Antibody Fv variants against a Bacillota CPCC domain protein

Target, a cysteine-rich CPCC domain-containing protein from Bacillota: MGYRCLCCGYLTLPVPDREAIGYICPVCFWENDVFLKKYTHKSACNRSLTLQEGEKNFIKFGACQERLVQYVREPKEEEIPPYYS

Starting Fv, with heavy (HC) and light (LC) chains each numbered sequentially: VH: DVQLQESGPSLVKPSQTLSLTCSVTGDTRDIGIWSWIRKFPGNRLEYMGYVSQSGYTFYNPSLKSRISITRDTSKNQYYLDLNSVTTEDTATYYCANGNLVYWGQGTLVTVSA VL: DIVLTQSPATLSVTPGNSVSLSCRASQSIDEYLHWYQQKSHESPRLLIKYANELQSGIPSRFSGSGSGTDFTLSINSVETEDFGMYFCQQSDTELLTFGGGTKLEIK

Modelled complex:
């Protein structure tokens, strides 16, 4: 069982998010940014998107950035949190 | 578990480029970024910077014009290049993972004419 | 740069006694303070993360406390294998910085 990606919510992180420096979620392609202090602060490693914008983009396009849609994959069964179904 | 090992020359002349390789073995699945840290004589530690999977880099501002950190994902290797070295760059150089839990053994690099 | 000031520079202790090591940050870093041990000819070893969380595999005689600017590493009943250098390190900013270290030596 993995840990929650802050952008898409699936359990894709190998360690807790505050320890997963620079890990790229395979489901939404958000690069985990441990130095991001607030939901509305821009993340330099994610082309200055905020978590809020990444989350909205994932809902709309299936990736944290539209240009990355072709690289993502569906979450595996074990990556889906129990409360999502 | 993950194992890291630094390699490269132990002696570099002033004004040359210091080039080191970090080789990563063991369970290398998808843990983020890899950092370089150095320890000067007298036990002072300095964080040098990192490179992420997407190619984003952060460099210590004191080194920014001289440092380059790159990676070769097909080889599980990370590289440090430090240009225009002086004797003040003599240190033990470490590679480490992003949360600094896994460290290499360290390699002493001496800068001397 | 966030400066971390460790004190004392050297701490002499008889095995079996308890000690506390201090780390003070030049600005608030909340709980983003970590402690490392480094013995001669070895790489740093993470002991405590996020001020007070014991790293897996580290003996429970090690503990950490503090937040903001003032942090303490405590070692209950020091054992002979505990002698060496101790460093604090902050991760509140991308420019990670380390303290100057405390040498723990046998009295």
């Amino acid at each position: 069982m993995g840990y929650r990606c802050l952008c898409c919510g699936y359990l894709t992180l190998p360690v807790p998010d505050r320890e997963a420096i620079g890990y790229i979620c395979p489901v939404c392609f958000w690069e985990n940014d441990v130095f991001l202090k607030k939901y509305t602060h821009k993340s330099a490693c994610n082309r200055s998107l905020t978590l809020q914008e990444g989350e909205k983009n994932f809902i709309k396009f299936g990736a944290c950035q539209e240009r990355l849609v072709q690289y993502v994959r569906e979450p595996k069964e074990e990556e889906i949190p129990p409360y999502y179904s | 578990d993950v194992q890291l090992q630094e390699s490269g020359p132990s002696l570099v002349k002033p004004s040359q480029t210091l080039s080191l390789t970090c080789s990563v073995t063991g369970d290398t699945r998808d843990i983020g970024i890899w950092s370089w840290i150095r320890k000067f004589p007298g036990n002072r530690l300095e964080y040098m910077g990192y490179v992420s999977q997407s190619g984003y880099t952060f460099y210590n501002p004191s080194l920014k014009s001289r440092i380059s950190i790159t990676r070769d994902t097909s080889k599980n290797q990370y590289y440090l290049d430090l240009n225009s070295v002086t004797t003040e760059d003599t240190a033990t150089y470490y590679c480490a993972n992003g949360n600094l839990v896994y460290w290499g053994q360290g390699t002493l690099v001496t800068v001397s004419a | 740069d966030i400066v971390l000031t460790q004190s004392p520079a050297t701490l002499s202790v008889t095995p079996g006694n308890s000690v506390s090591l201090s780390c003070r940050a030049s600005q608030s870093i909340d709980e983003y303070l970590h402690w490392y041990q480094q013995k001669s000819h070895e790489s740093p070893r993470l002991l405590i993360k996020y001020a007070n969380e014991l790293q897996s595999g580290i003996p429970s005689r090690f503990s950490g406390s503090g937040s903001g600017t003032d942090f303490t590493l405590s070692i209950n009943s020091v054992e002979t294998e505990d002698f060496g250098m101790y460093f604090c390190q902050q991760s509140d900013t991308e420019l990670l910085t380390f303290g100057g270290g405390t040498k723990l030596e046998i009295k």

Computation, not experiment, underlies every structure and every effect on binding described here.

1. Problem: HC I33 rests on target I21 and G22, HC Y56 on A44 and C45. HC N99 hydrogen-bonds to target E19's backbone, and LC T93 grazes F35. Judge HC I33R/Y56S/N99A with LC T93E: does predicted binding drop? Solution: Yes, sharply. No reliable bound structure emerges, and no single mutation can be blamed.

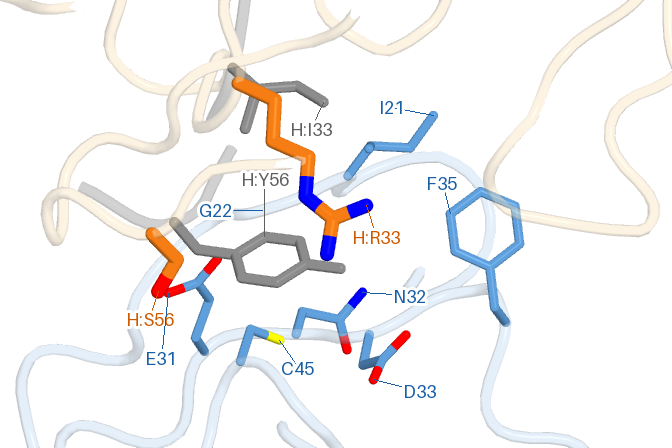
HC I33R/Y56S near target I21, G22 and C45, with old side chains gray, new ones orange and target residues blue. Dashes in these pictures mark polar contacts in a single prediction; some don't hold up in repeat predictions, and the text doesn't count them.

2. Problem: Framework residue LC K49 packs against target E19 and forms a salt bridge with it. Does LC K49Q cost any predicted binding? Solution: Yes, a great deal. The binder cannot be placed with confidence, plausibly because neutral glutamine cannot balance E19's charge.

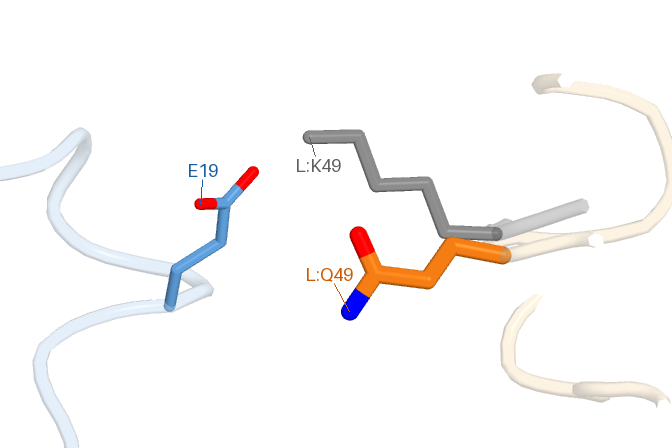
LC K49Q beside target E19.

3. Problem: LC E31, in CDR-L1, only brushes target R18. Should LC E31D be avoided? Solution: No, it boosts predicted binding and becomes the running best. The shorter aspartate forms a salt bridge with R18. That apparently outweighs losing LC E53's bridge to R18, HC I33's packing on G22 and HC N99's bond to E19.

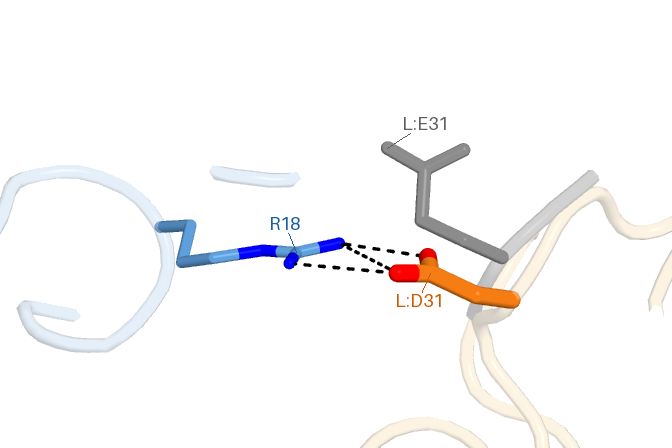
LC E31D beside target R18.

4. Problem: HC Q53, in CDR-H2, lightly touches target G22, Y23 and I24. Assess whether HC Q53Y damages binding. Solution: It does; modelled binding suffers badly. Tyrosine packs against I24, and contacts with target R18 and E19 return elsewhere, so the contacts leave this loss unexplained.

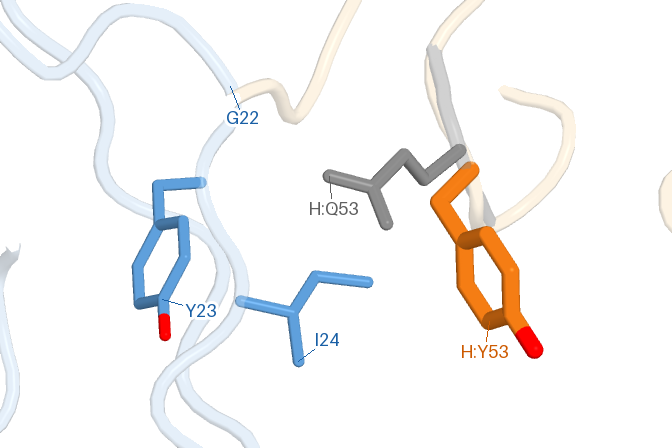
HC Q53Y near target G22, Y23 and I24.

5. Problem: LC D92, in CDR-L3, holds target K37 by a backbone hydrogen bond and a salt bridge. Does LC D92Y weaken or strengthen binding? Solution: It strengthens predicted binding and is kept. The backbone bond survives, while packing replaces the charge pair. Lysine's long hydrocarbon stem probably offers a good surface for the ring.

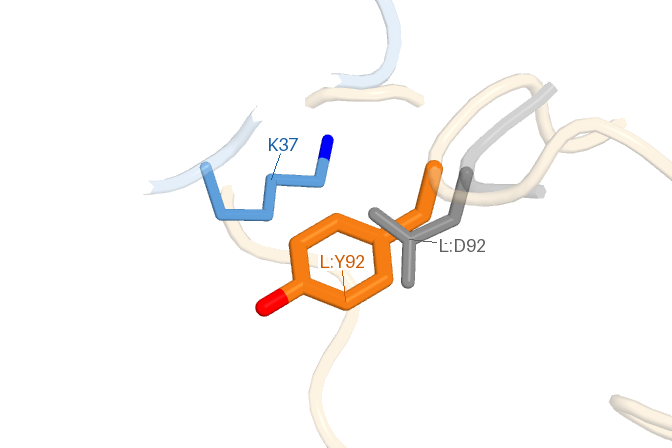
LC D92Y beside target K37.

6. Problem: HC G32, in CDR-H1, skims target I21, G22 and Y23. Judge the HC G32F variant: does predicted binding drop? Solution: No, it climbs, giving a new running best. Phenylalanine lies across target A20 through Y23, likely filling space that glycine leaves empty. LC E53 regains its bridge to R18, while HC D30 slips off P14.

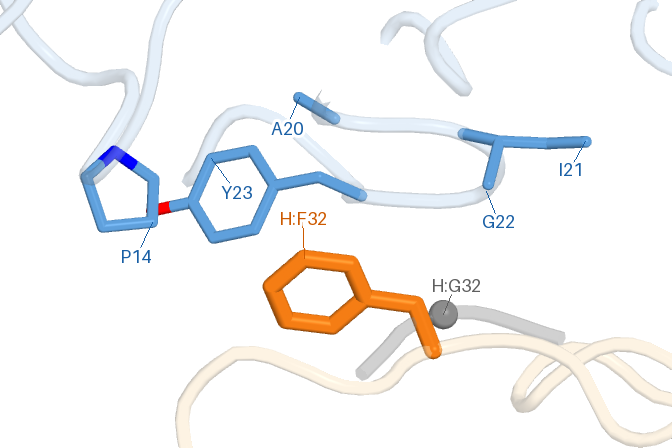
HC G32F near target P14 and A20 through Y23.

7. Problem: HC D30 rests on target V15, and HC Y56 on A44 and C45. LC Y92 holds target K37, and LC T93 grazes F35. Does HC D30E/Y56F with LC Y92R/T93N cost anything? Solution: Yes, predicted binding falls. The HC contacts persist, but LC R92 loses the backbone bond and puts positive charge beside K37, while LC L96 leaves F35. Repulsion may contribute, though no mutation is isolated.

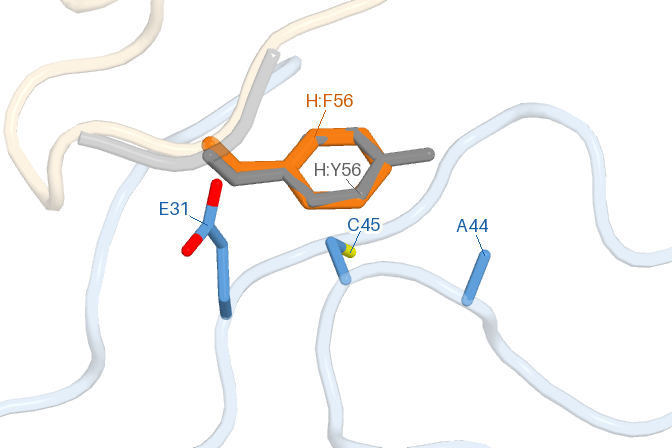
HC Y56F near target E31, A44 and C45.

8. Problem: HC Y56, in CDR-H2, covers target A44 and C45. Should HC Y56R be avoided? Solution: Yes, computed binding drops steeply. Arginine retains only C45, HC S52 and S54 lose their hydrogen bonds to target E31, and HC Q53 leaves I24. The aromatic ring seems to help seat the whole loop.

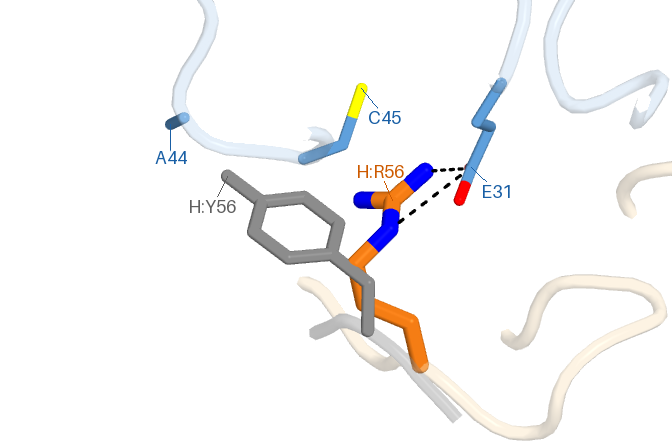
HC Y56R near target E31, A44 and C45.

9. Problem: HC I33 contacts target I21 and G22, and HC S52 bonds to target E31. LC D31 pairs with target R18, which LC Y50 holds by packing and a bond to its backbone. Assess whether HC I33V/S52D with LC D31N/Y50D damages binding. Solution: It does; predicted binding suffers greatly. HC V33 reaches only I21. R18 hydrogen-bonds to LC N31 and bridges to LC D50, but loses LC E53. HC D52 sets an acid beside target E31, a plausible but unisolated cause.

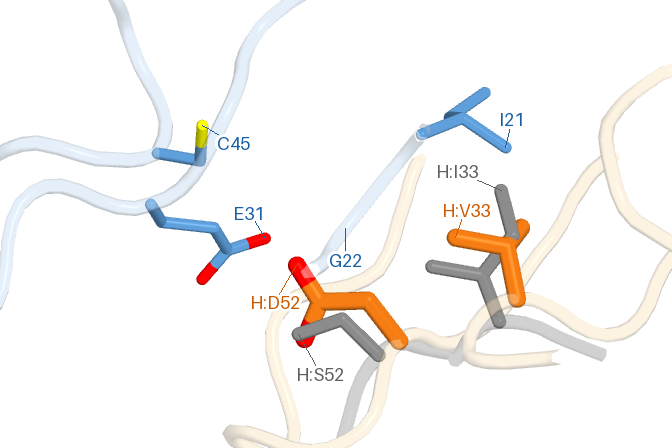
HC I33V/S52D near target I21, G22 and E31.

10. Problem: HC D30 rests on target V15, while HC Q53 bonds to G22's backbone and contacts I24. HC N99 skims target E19 and I21, and LC Y32 skims K37. Does HC D30F/Q53Y/N99A with LC Y32N weaken or strengthen binding? Solution: It weakens predicted binding. HC F30 covers P14 and V15, and LC N32 bonds to R18, but HC Y53 and A99 make no lasting contact and LC E53's bridge breaks. Losing the glutamine probably contributes, given variant 4.

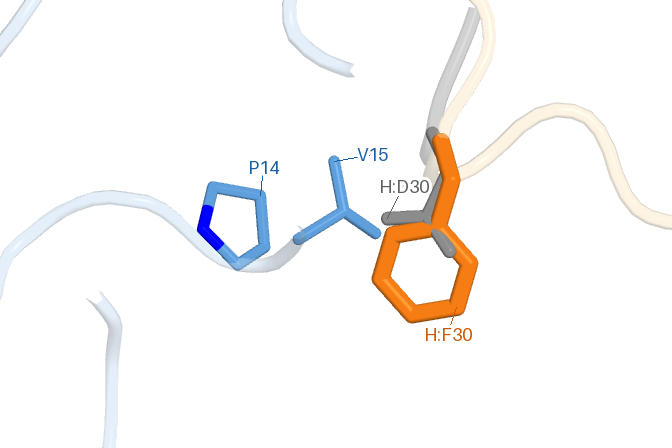
HC D30F near target P14 and V15.

11. Problem: HC I33, in CDR-H1, sits against target I21 and G22. Judge HC I33P: does predicted binding drop? Solution: Yes, it drops. Proline keeps only I21, HC F32 loses A20 and I21, and LC E53 releases R18. Proline's constrained backbone may distort the loop.

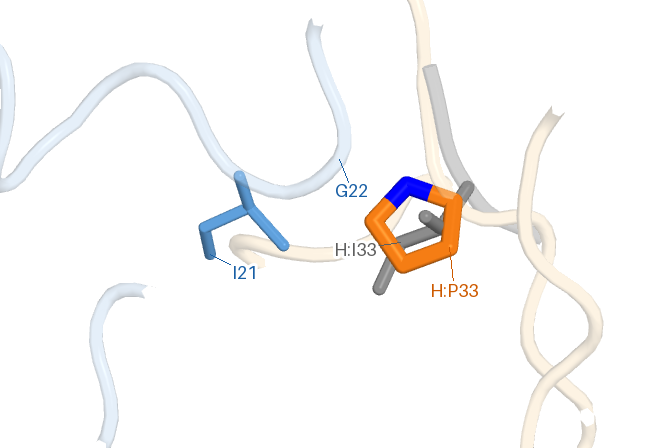
HC I33P near target I21 and G22.

12. Problem: HC Q53 bonds to target G22's backbone and contacts I24, while LC Y32 brushes K37. Does HC Q53E with LC Y32Q cost anything? Solution: Yes, much predicted binding is lost. HC E53 disengages, LC Q32 merely grazes R18, and LC E53's bridge breaks. Glutamate lacks glutamine's hydrogen-bond donor, which may matter, although either mutation could contribute.

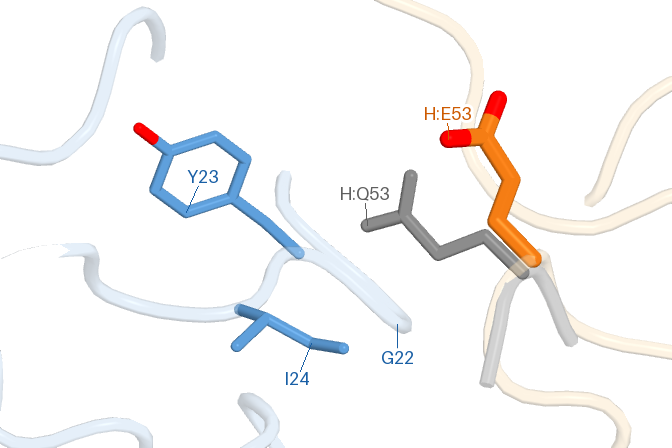
HC Q53E near target G22, Y23 and I24.

13. Problem: HC S52, in CDR-H2, hydrogen-bonds to target E31. Should HC S52E be avoided? Solution: Yes, predicted binding plunges. The modelled complex is too uncertain to show contacts, but a larger, acidic side chain would likely repel target E31, consistent with variant 9.

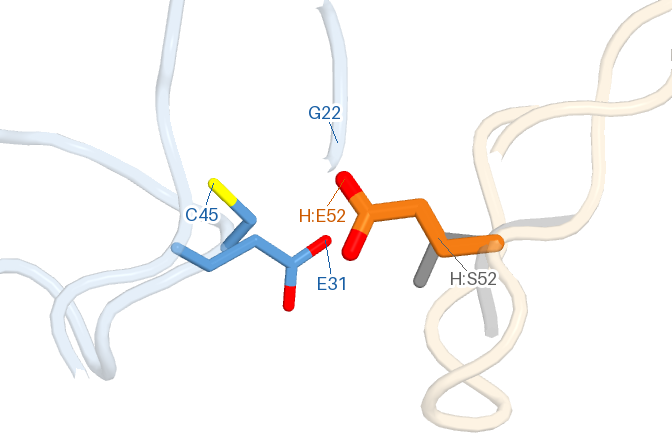
HC S52E, overlaid on the earlier design's pose, near target G22, E31 and C45.

14. Problem: HC D30, in CDR-H1, rests on target V15, and LC T93 grazes F35. Assess whether HC D30L with LC T93V damages binding. Solution: It doesn't; predicted binding improves, and both mutations join the running best. HC L30 covers P14 and V15, while LC V93 still only grazes F35. Leucine plausibly suits this nonpolar patch better than aspartate, though neither mutation is tested alone.

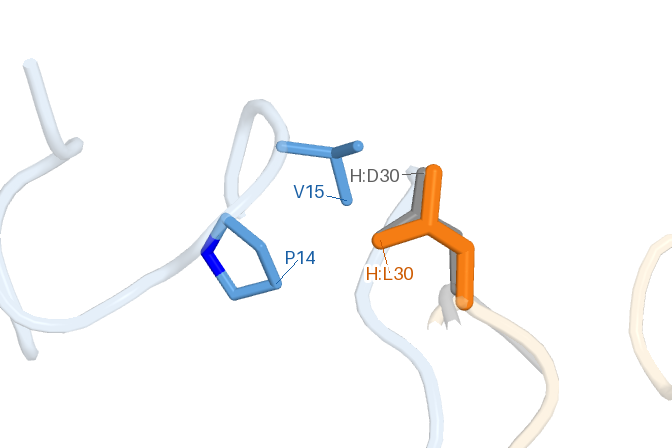
HC D30L near target P14 and V15.

15. Problem: HC R29, in CDR-H1, makes no lasting target contact. Does HC R29S weaken or strengthen binding? Solution: Neither; predicted binding is about steady, and the running best is unchanged. Serine also stays clear of the target, which probably explains the indifference.

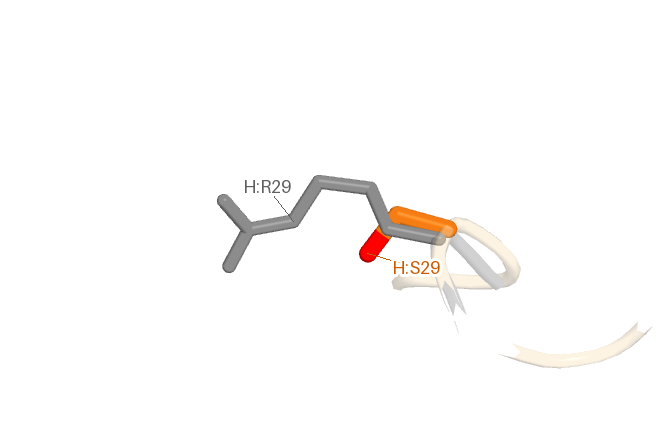
HC R29S, with no target residue close enough to draw.

16. Problem: HC I33 contacts target I21 and G22, LC Y32 brushes R18 and K37, and HC R29 and LC I29 have no stable target partner. Judge HC R29S/I33V with LC I29V/Y32K: does predicted binding drop? Solution: No, it climbs, and all four are kept. HC V33 touches only I21, and the other new residues make no lasting contact. HC F32 loses I21, and LC D31 loses its bridge to R18. These contacts do not explain the gain.

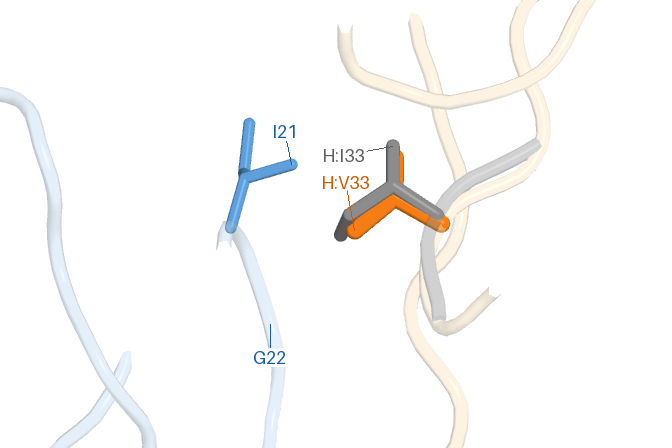
HC I33V near target I21 and G22.

17. Problem: HC S54, in CDR-H2, hydrogen-bonds to target E31. Does HC S54I cost anything? Solution: Yes, predicted binding falls heavily. Isoleucine settles against target I24, which HC Q53 loses, and HC F32 regains A20. The new packing apparently cannot replace the hydroxyl's bond to the acid.

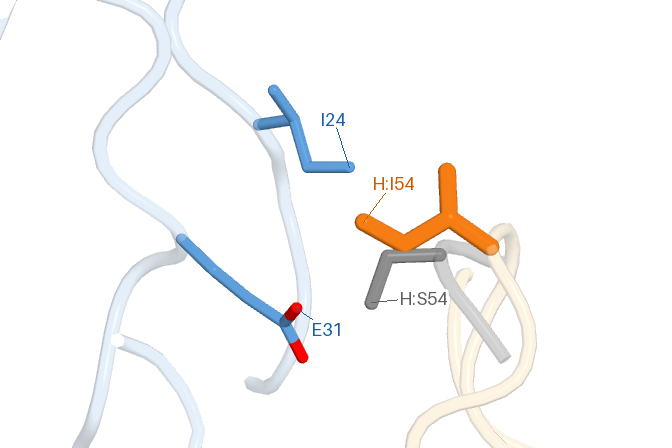
HC S54I near target I24 and E31.

The overall best is variant 16, carrying HC R29S/D30L/G32F/I33V and LC I29V/E31D/Y32K/D92Y/T93V. It has a confidently modelled interface and is predicted to bind far better than the start.

Final sequence: VH: DVQLQESGPSLVKPSQTLSLTCSVTGDTSLIFVWSWIRKFPGNRLEYMGYVSQSGYTFYNPSLKSRISITRDTSKNQYYLDLNSVTTEDTATYYCANGNLVYWGQGTLVTVSA VL: DIVLTQSPATLSVTPGNSVSLSCRASQSVDDKLHWYQQKSHESPRLLIKYANELQSGIPSRFSGSGSGTDFTLSINSVETEDFGMYFCQQSYVELLTFGGGTKLEIK

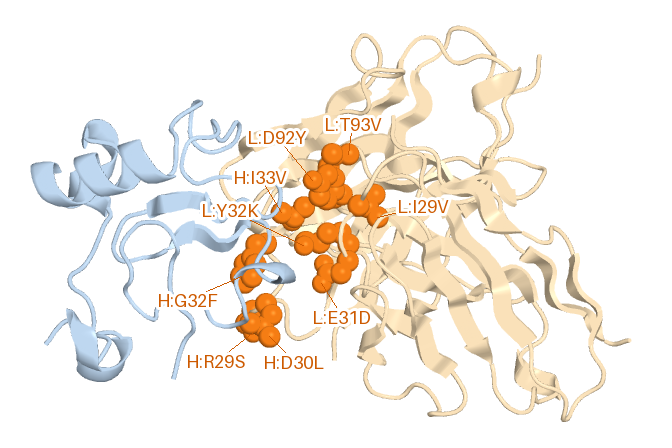
The final complex, with the target pale blue, the binder pale orange and side chains that differ from the start as orange spheres.

The predictions favor keeping CDR-H2 intact: small hydroxyl side chains at HC 52 and 54 for target E31, glutamine at HC 53 for G22 and I24, and tyrosine at HC 56 for A44 and C45. In CDR-H1 they favor nonpolar packing, with HC L30 on target P14 and V15, HC F32 on G22 and Y23, and valine or isoleucine at HC 33 on I21.

On the LC, they favor complementary charges, with K49 facing target E19 and an acid, finally E53, joining Y50 at target R18. Tyrosine at LC 92 suits target K37, while LC E94 and L96 cover target F35. They argue against acids at HC 52, replacing HC Q53, isoleucine at HC 54, arginine at HC 56, proline at HC 33 and neutralizing LC K49.